The target is 8-oxo-dGTP diphosphatase from Bacteroidota.

Target sequence: MIEVTCAIIVAEDGKVLVAQRSESMSHPLKMEFPGGKIESAETAEQCLIREIKEELDVDIQILSELNSNQHAYPGFSVNLIPFVCRITGGEIVLKEHAAYAWLDNSELPDLDWVAADVPVVMNYLNHIDTL

Starting minibinder sequence: QSKSARLFEKLFLKKLDKLVEKMKKKHGDYDVELKQLKGLLLRVEVSKGELLSSIDVELPPPKDPKNFPRRIKAGKKLVSVMIEHTVKKVRAAQ

Computed backbone of the complex, before any changes:
């Protein structure tokens, strides 16, 4: 089981950051919530803060953790742990991603998501409905 | 802002101009614009009467020029999706 985390970064106006994977990444040019693998000796939260700084050059504050989702691949599986976040400092600089955009919640379902991210999108939309 | 990055911008914006003209025809009831804010930080803007909606998207040039064709194709598709989303949002607000 590979532990992976991702960031659902929400702006003050409620828009959500989505990023497009680069052509050199696995699942090239698919849409995702940015994040990465949890390394040994770090928590999921520490990993996410590190990954977002590395990938987007911004500081984040984690607001809540959402239900994790397991996704099966041939020969291994991934446990994807999403966090709702906000930016606390910096301006976005894409270090590896091909693009980013700020979207309204209604615009999220129609994107060409990485398959593992689809349940995260749906769970997030459920989450905000129950607030 | 390298010479490679400037070439990418020129080629990509030329392709986007053609996309925007196609989208204006497809969505003739709406004013569709693609504004260059800074480099390839772009604003998709759609209006009808007093209704206005926009999405900002940034598509920086790839580091390796070998990836220009693939990034232009993917970027054009992404901007197309953003235009469709913005039109849908203005339509729903009527």

Every structure and binding outcome here was computed, and nothing was measured in a lab.

The first design carried V57T, in the binder's third strand, where the valine rested against target A101. Applied to the starting sequence, V57T was predicted to strongly disfavor binding. No reliable bound arrangement emerged. Threonine is about the size of valine but swaps a methyl for a hydroxyl, so the likely cost was putting a polar group into a nonpolar contact. The start remained the running best.

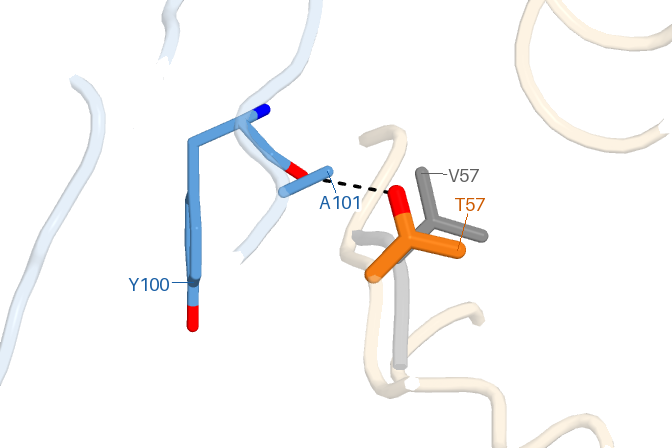
V57T near target Y100 and A101, with the old side chain in gray, the new one in orange and target residues in blue. Throughout, dashed lines are the polar contacts of just the one model drawn; the text counts only contacts that most of the models share.

I55A shortened a side chain on the same strand that lay against target L103 and E107. The predicted effect on the binder's hold was a much looser grip, and the complex could not be modelled with confidence. Alanine probably could not reach across the space that isoleucine had filled.

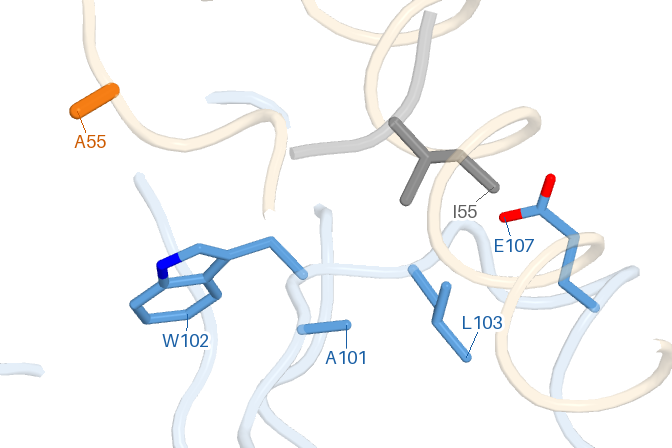
I55A overlaid on the earlier design's pose, with target A101, W102, L103 and E107.

R70W changed the binder's second helix, where the arginine leaned on target E23, P28 and L29. It was likely a major setback, and it left the binder's placement uncertain. Tryptophan offers plenty of surface, but a rigid ring may be a poor substitute for a flexible chain that brings positive charge near E23.

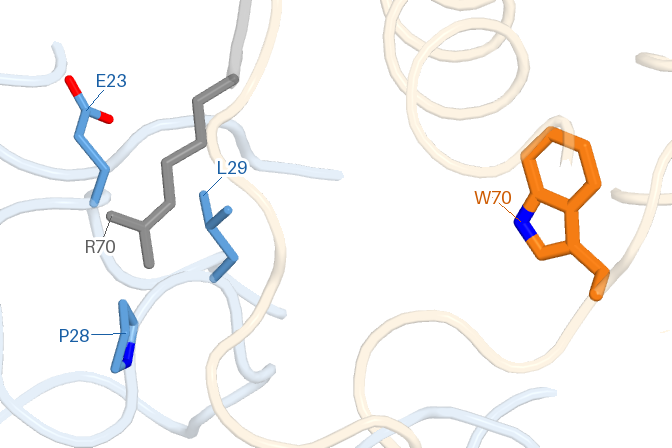
R70W superimposed on the earlier pose, beside target E23, P28 and L29.

L41E put an acid in the binder's second strand, replacing a leucine that only grazed target Y100. So here's the deal with the L41E variant: it was predicted to bind far worse. It gave no trustworthy pose, and such a faint original contact hardly explains the loss. The leucine may have mattered more for the binder's own packing.

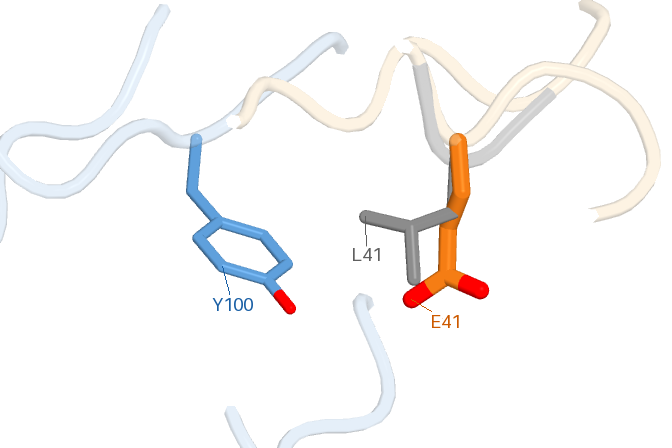
L41E next to target Y100.

V57Y placed a large aromatic residue where the binder's valine met target A101. The variant's engagement with the target likely faded sharply, with no dependable picture of its contacts. Taken with V57T, this suggested that the spot suits a compact, nonpolar side chain, and tyrosine may simply have been too big.

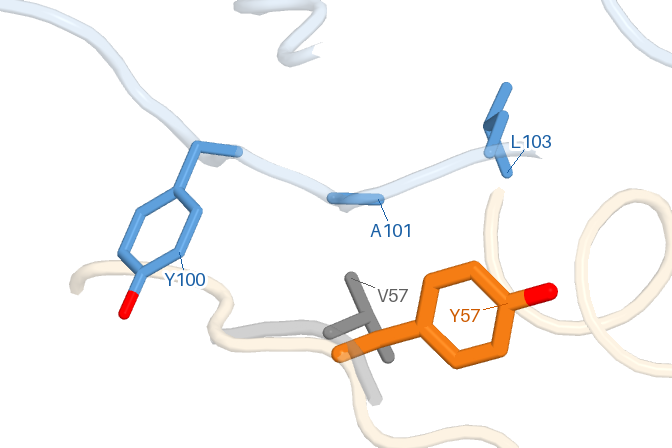
V57Y laid onto the earlier pose, with target Y100, A101 and L103.

R70V put a short, branched residue in place of the arginine lying along target E23, P28 and L29. Applied to the running best, it heavily disfavored binding in the prediction. The binding geometry was unresolved. Valine lacks arginine's reach and charge and is also a poor helix former, and any of these could have contributed.

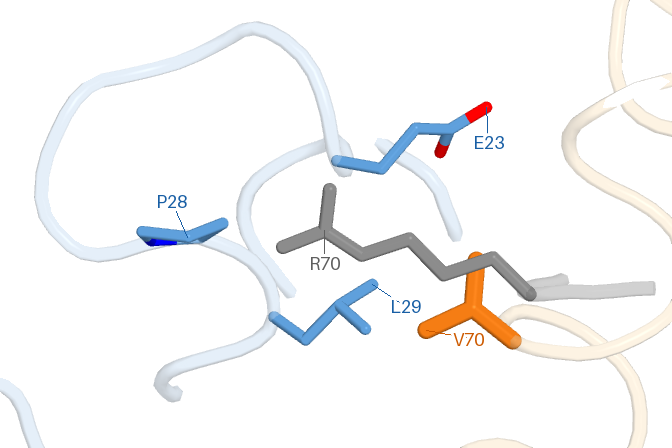
R70V facing target E23, P28 and L29.

S54E altered a third-strand serine whose backbone hydrogen-bonded to target K15. The modelled hold on the target became far looser, and no convincing complex formed. A glutamate near a lysine sounds attractive, but the original bond used the main chain and needed no charge. The acidic target residues D104 and E107 are also nearby and may have repelled the new side chain.

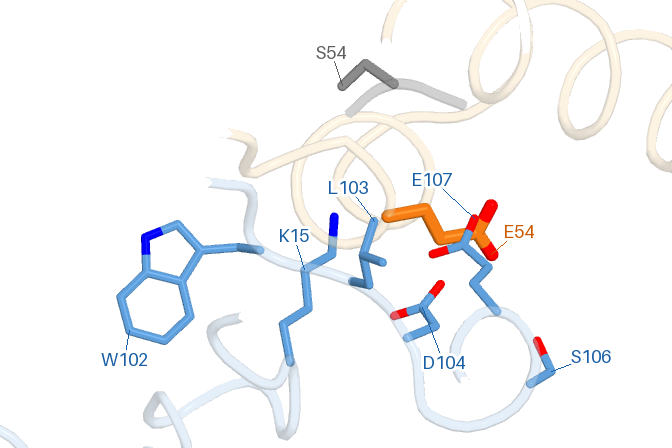
S54E overlaid on the earlier pose, among target residues including K15, D104 and E107.

K89A removed a second-helix lysine that formed a salt bridge with target D104 but also sat close to the like charge of target K15. It was likely a serious step backward. The new contacts could not be established, but the salt bridge was plausibly worth more than any relief from repulsion.

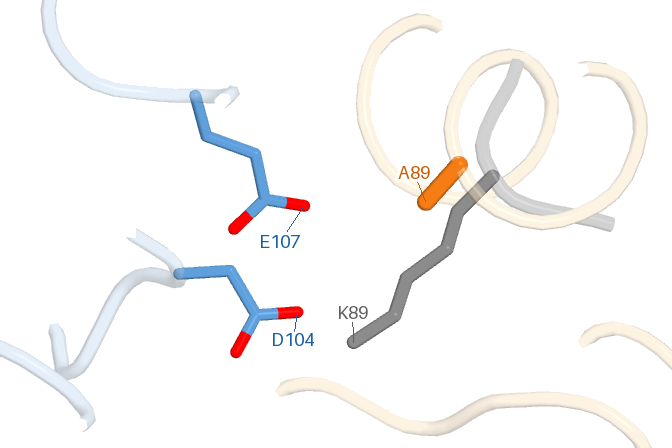
K89A placed on the earlier pose, with target D104 and E107.

L41I exchanged the binder leucine that brushed target Y100 for its isomer. The upshot was much worse predicted binding, without a credible docked arrangement. The interface contacts don't account for this. Since both a charged and an equally greasy replacement fared badly, leucine's particular shape may help support the binder's sheet.

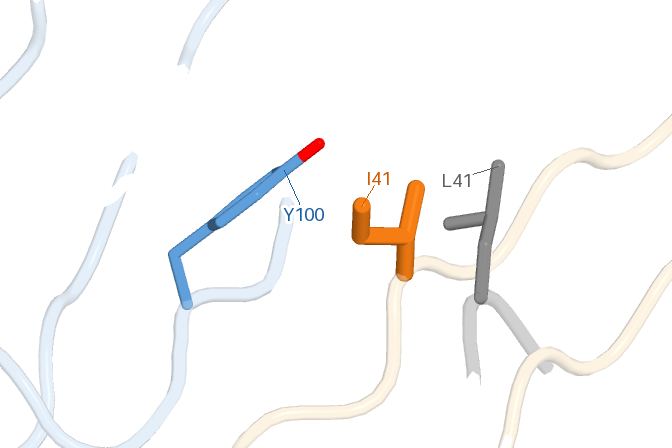
L41I superimposed on the earlier pose, near target Y100.

R70F offered target E23, P28 and L29 a phenyl ring instead of the binder's arginine. This variant's engagement likely fell away steeply, and its position on the target was unclear. Proline and leucine often pair well with aromatics, but here hydrophobic surface apparently could not replace arginine's length, flexibility or charge.

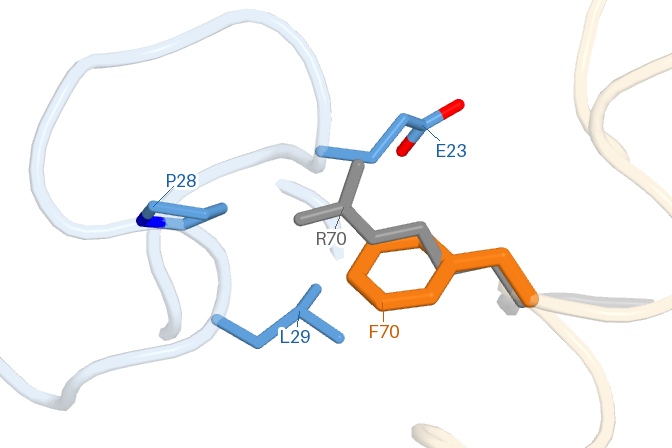
R70F alongside target E23, P28 and L29.

D56I replaced a third-strand aspartate that made only glancing contact with target Y100, A101 and W102. Applied to the running best, it was computed to disfavor binding, though less severely than the preceding mutations. There was no reliable pose to explain why. Isoleucine generally suits strands, so that preference alone was evidently not enough.

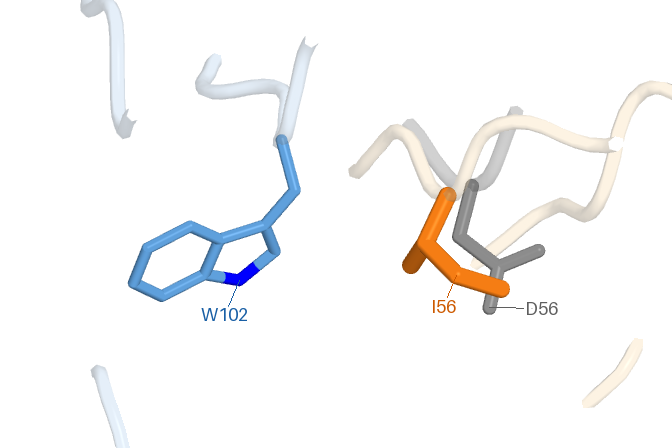
D56I beside target W102.

V57K brought a long, charged side chain to the binder's contact with target A101. The expected effect was a far weaker hold. The model could not settle on a bound arrangement. Burying a charge against alanine would be costly, which fits the idea that this position needs something small and nonpolar.

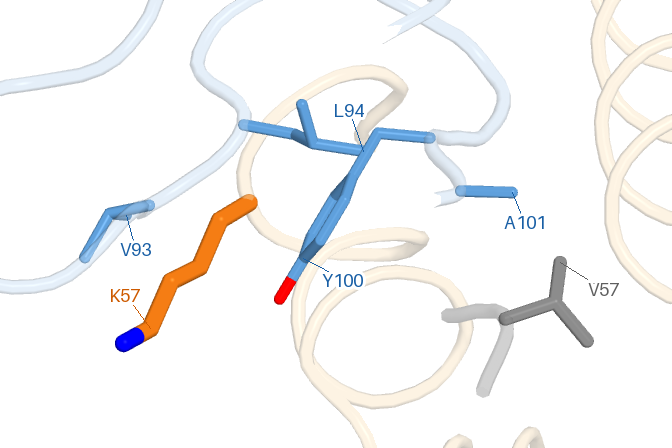
V57K laid over the earlier pose, with target V93, L94, Y100 and A101.

R70H set a small, polar ring where the binder's arginine touched target E23, P28 and L29. It was likely a large setback, and its contacts remained uncertain. Histidine is shorter and mostly uncharged at neutral pH. Like tryptophan, valine and phenylalanine, it lacks a long chain with a positive tip, which may be what this site favors.

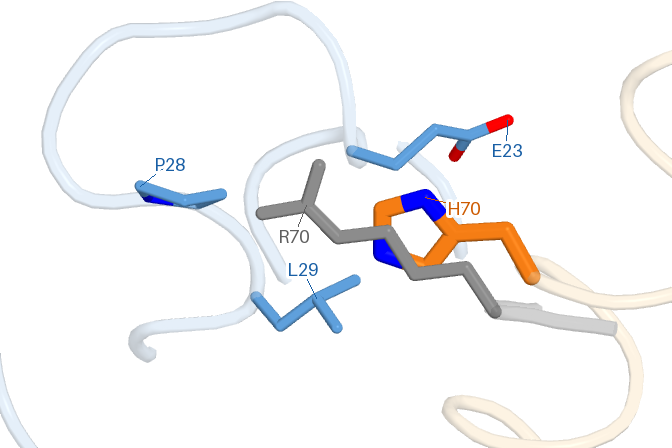
R70H near target E23, P28 and L29.

P60K, also made on the starting sequence, replaced a third-strand proline that sat against target L94. Here's how that variant came out: it was predicted to bind far better. K60 kept the contact with L94, hydrogen-bonded to that residue's backbone, and formed a backbone-to-backbone hydrogen bond with target A98.

Proline has no amide hydrogen to donate and restricts the main chain, so removing it probably let the binder's strand pair further along the target's. With only lysine tried here, the benefit of losing proline can't be separated from that of gaining this side chain. P60K was carried forward as the running best.

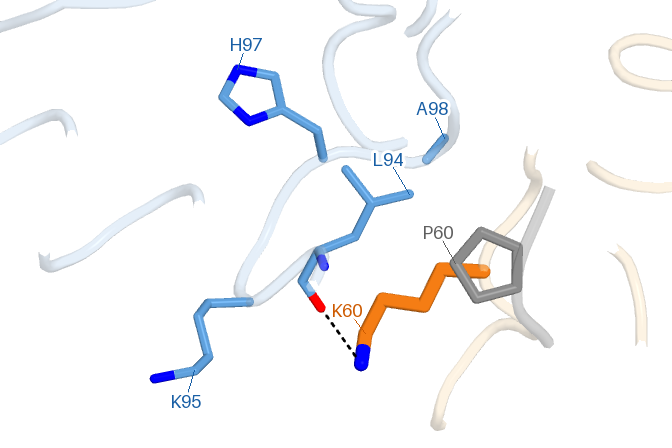
P60K with target L94, K95, H97 and A98.

H85N, added on top of P60K, changed a second-helix histidine that rested on target E107. The variant's engagement with the target likely intensified. N85 still lay against E107, so the contacts at this step gave no clear explanation. A smaller side chain with an amide available for hydrogen bonding may have fitted more comfortably against the target helix. P60K/H85N became the running best.

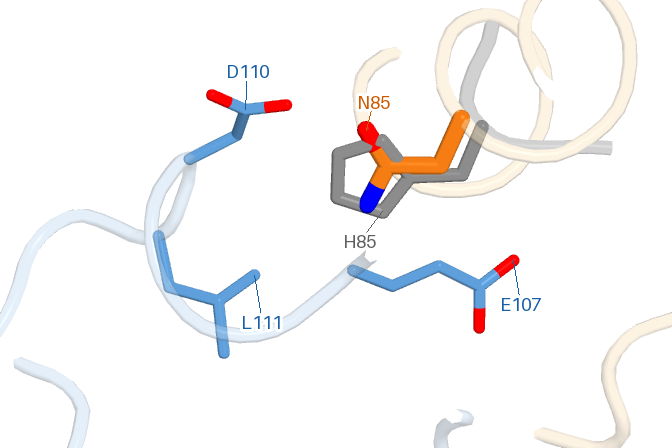
H85N near target E107, D110 and L111.

R71K kept the positive charge of a second-helix arginine that touched target E23 and A98, forming a salt bridge with the former and a hydrogen bond to the backbone of the latter. Applied to the running best, it was predicted to strongly disfavor binding, and the binder could no longer be placed with confidence. Arginine's broad guanidinium group can serve an acid and a backbone carbonyl at once, which the shorter lysine probably could not manage. R71 was retained.

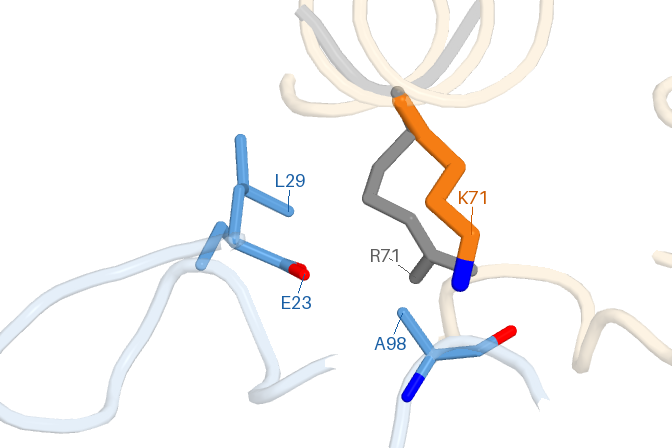
R71K overlaid on the earlier pose, with target E23, L29 and A98.

L59F, made on P60K/H85N, enlarged the third-strand residue that covered target A99. The predicted effect on the binder's hold was a tighter grip. F59 stayed on A99, while binder K60 gained contact with target K95 and binder M82 lost its contact with target L103. The ring may have filled the space over the small alanine more fully and shifted the neighboring packing. The mutation was kept.

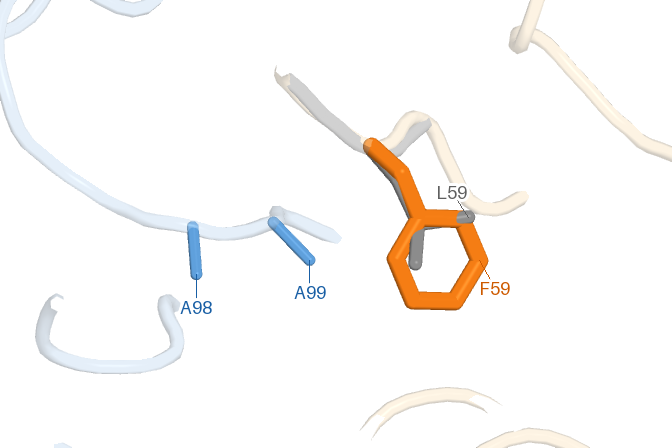
L59F beside target A98 and A99.

The best design overall was P60K/H85N/L59F, which had a confidently modelled interface and was predicted to bind far better than the start.

Final sequence: QSKSARLFEKLFLKKLDKLVEKMKKKHGDYDVELKQLKGLLLRVEVSKGELLSSIDVEFKPPKDPKNFPRRIKAGKKLVSVMIENTVKKVRAAQ

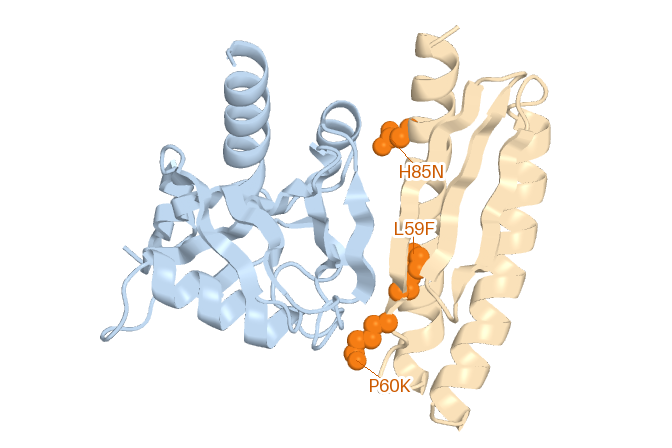
The whole final complex, with the target in pale blue, the binder in pale orange and the side chains that differ from the start as orange spheres.

For this target, the predictions favor a binder strand that pairs with the target's strand from A98 to W102. In the final model, binder D56, E58 and K60 made backbone hydrogen bonds with target W102, Y100 and A98, respectively, and the backbone of binder S54 bonded to target K15. Position 60 did better with lysine, which offers a free backbone NH and reaches target L94 and K95. The intervening binder positions favor nonpolar side chains of the appropriate size: isoleucine at 55 against target L103, compact valine at 57 against A101, and the larger phenylalanine at 59 over A99.

On the binder's second helix, the predictions favor arginine at both 70 and 71 near target E23, asparagine at 85, which hydrogen-bonded to the backbone of target E107 in the final model, and lysine at 89 opposite target D104. Binder N67, A74, L78, M82 and K88 also met the target, at E23, L29, M31, A101 and D110, respectively, but were never varied.

The predictions argue against proline at binder position 60, polar or bulky residues at 57, an acid at 54, isoleucine at 56, and trimming I55 or K89 to alanine. They also counsel caution with swaps that look conservative, since V57T, L41I and R71K each carried a large predicted cost.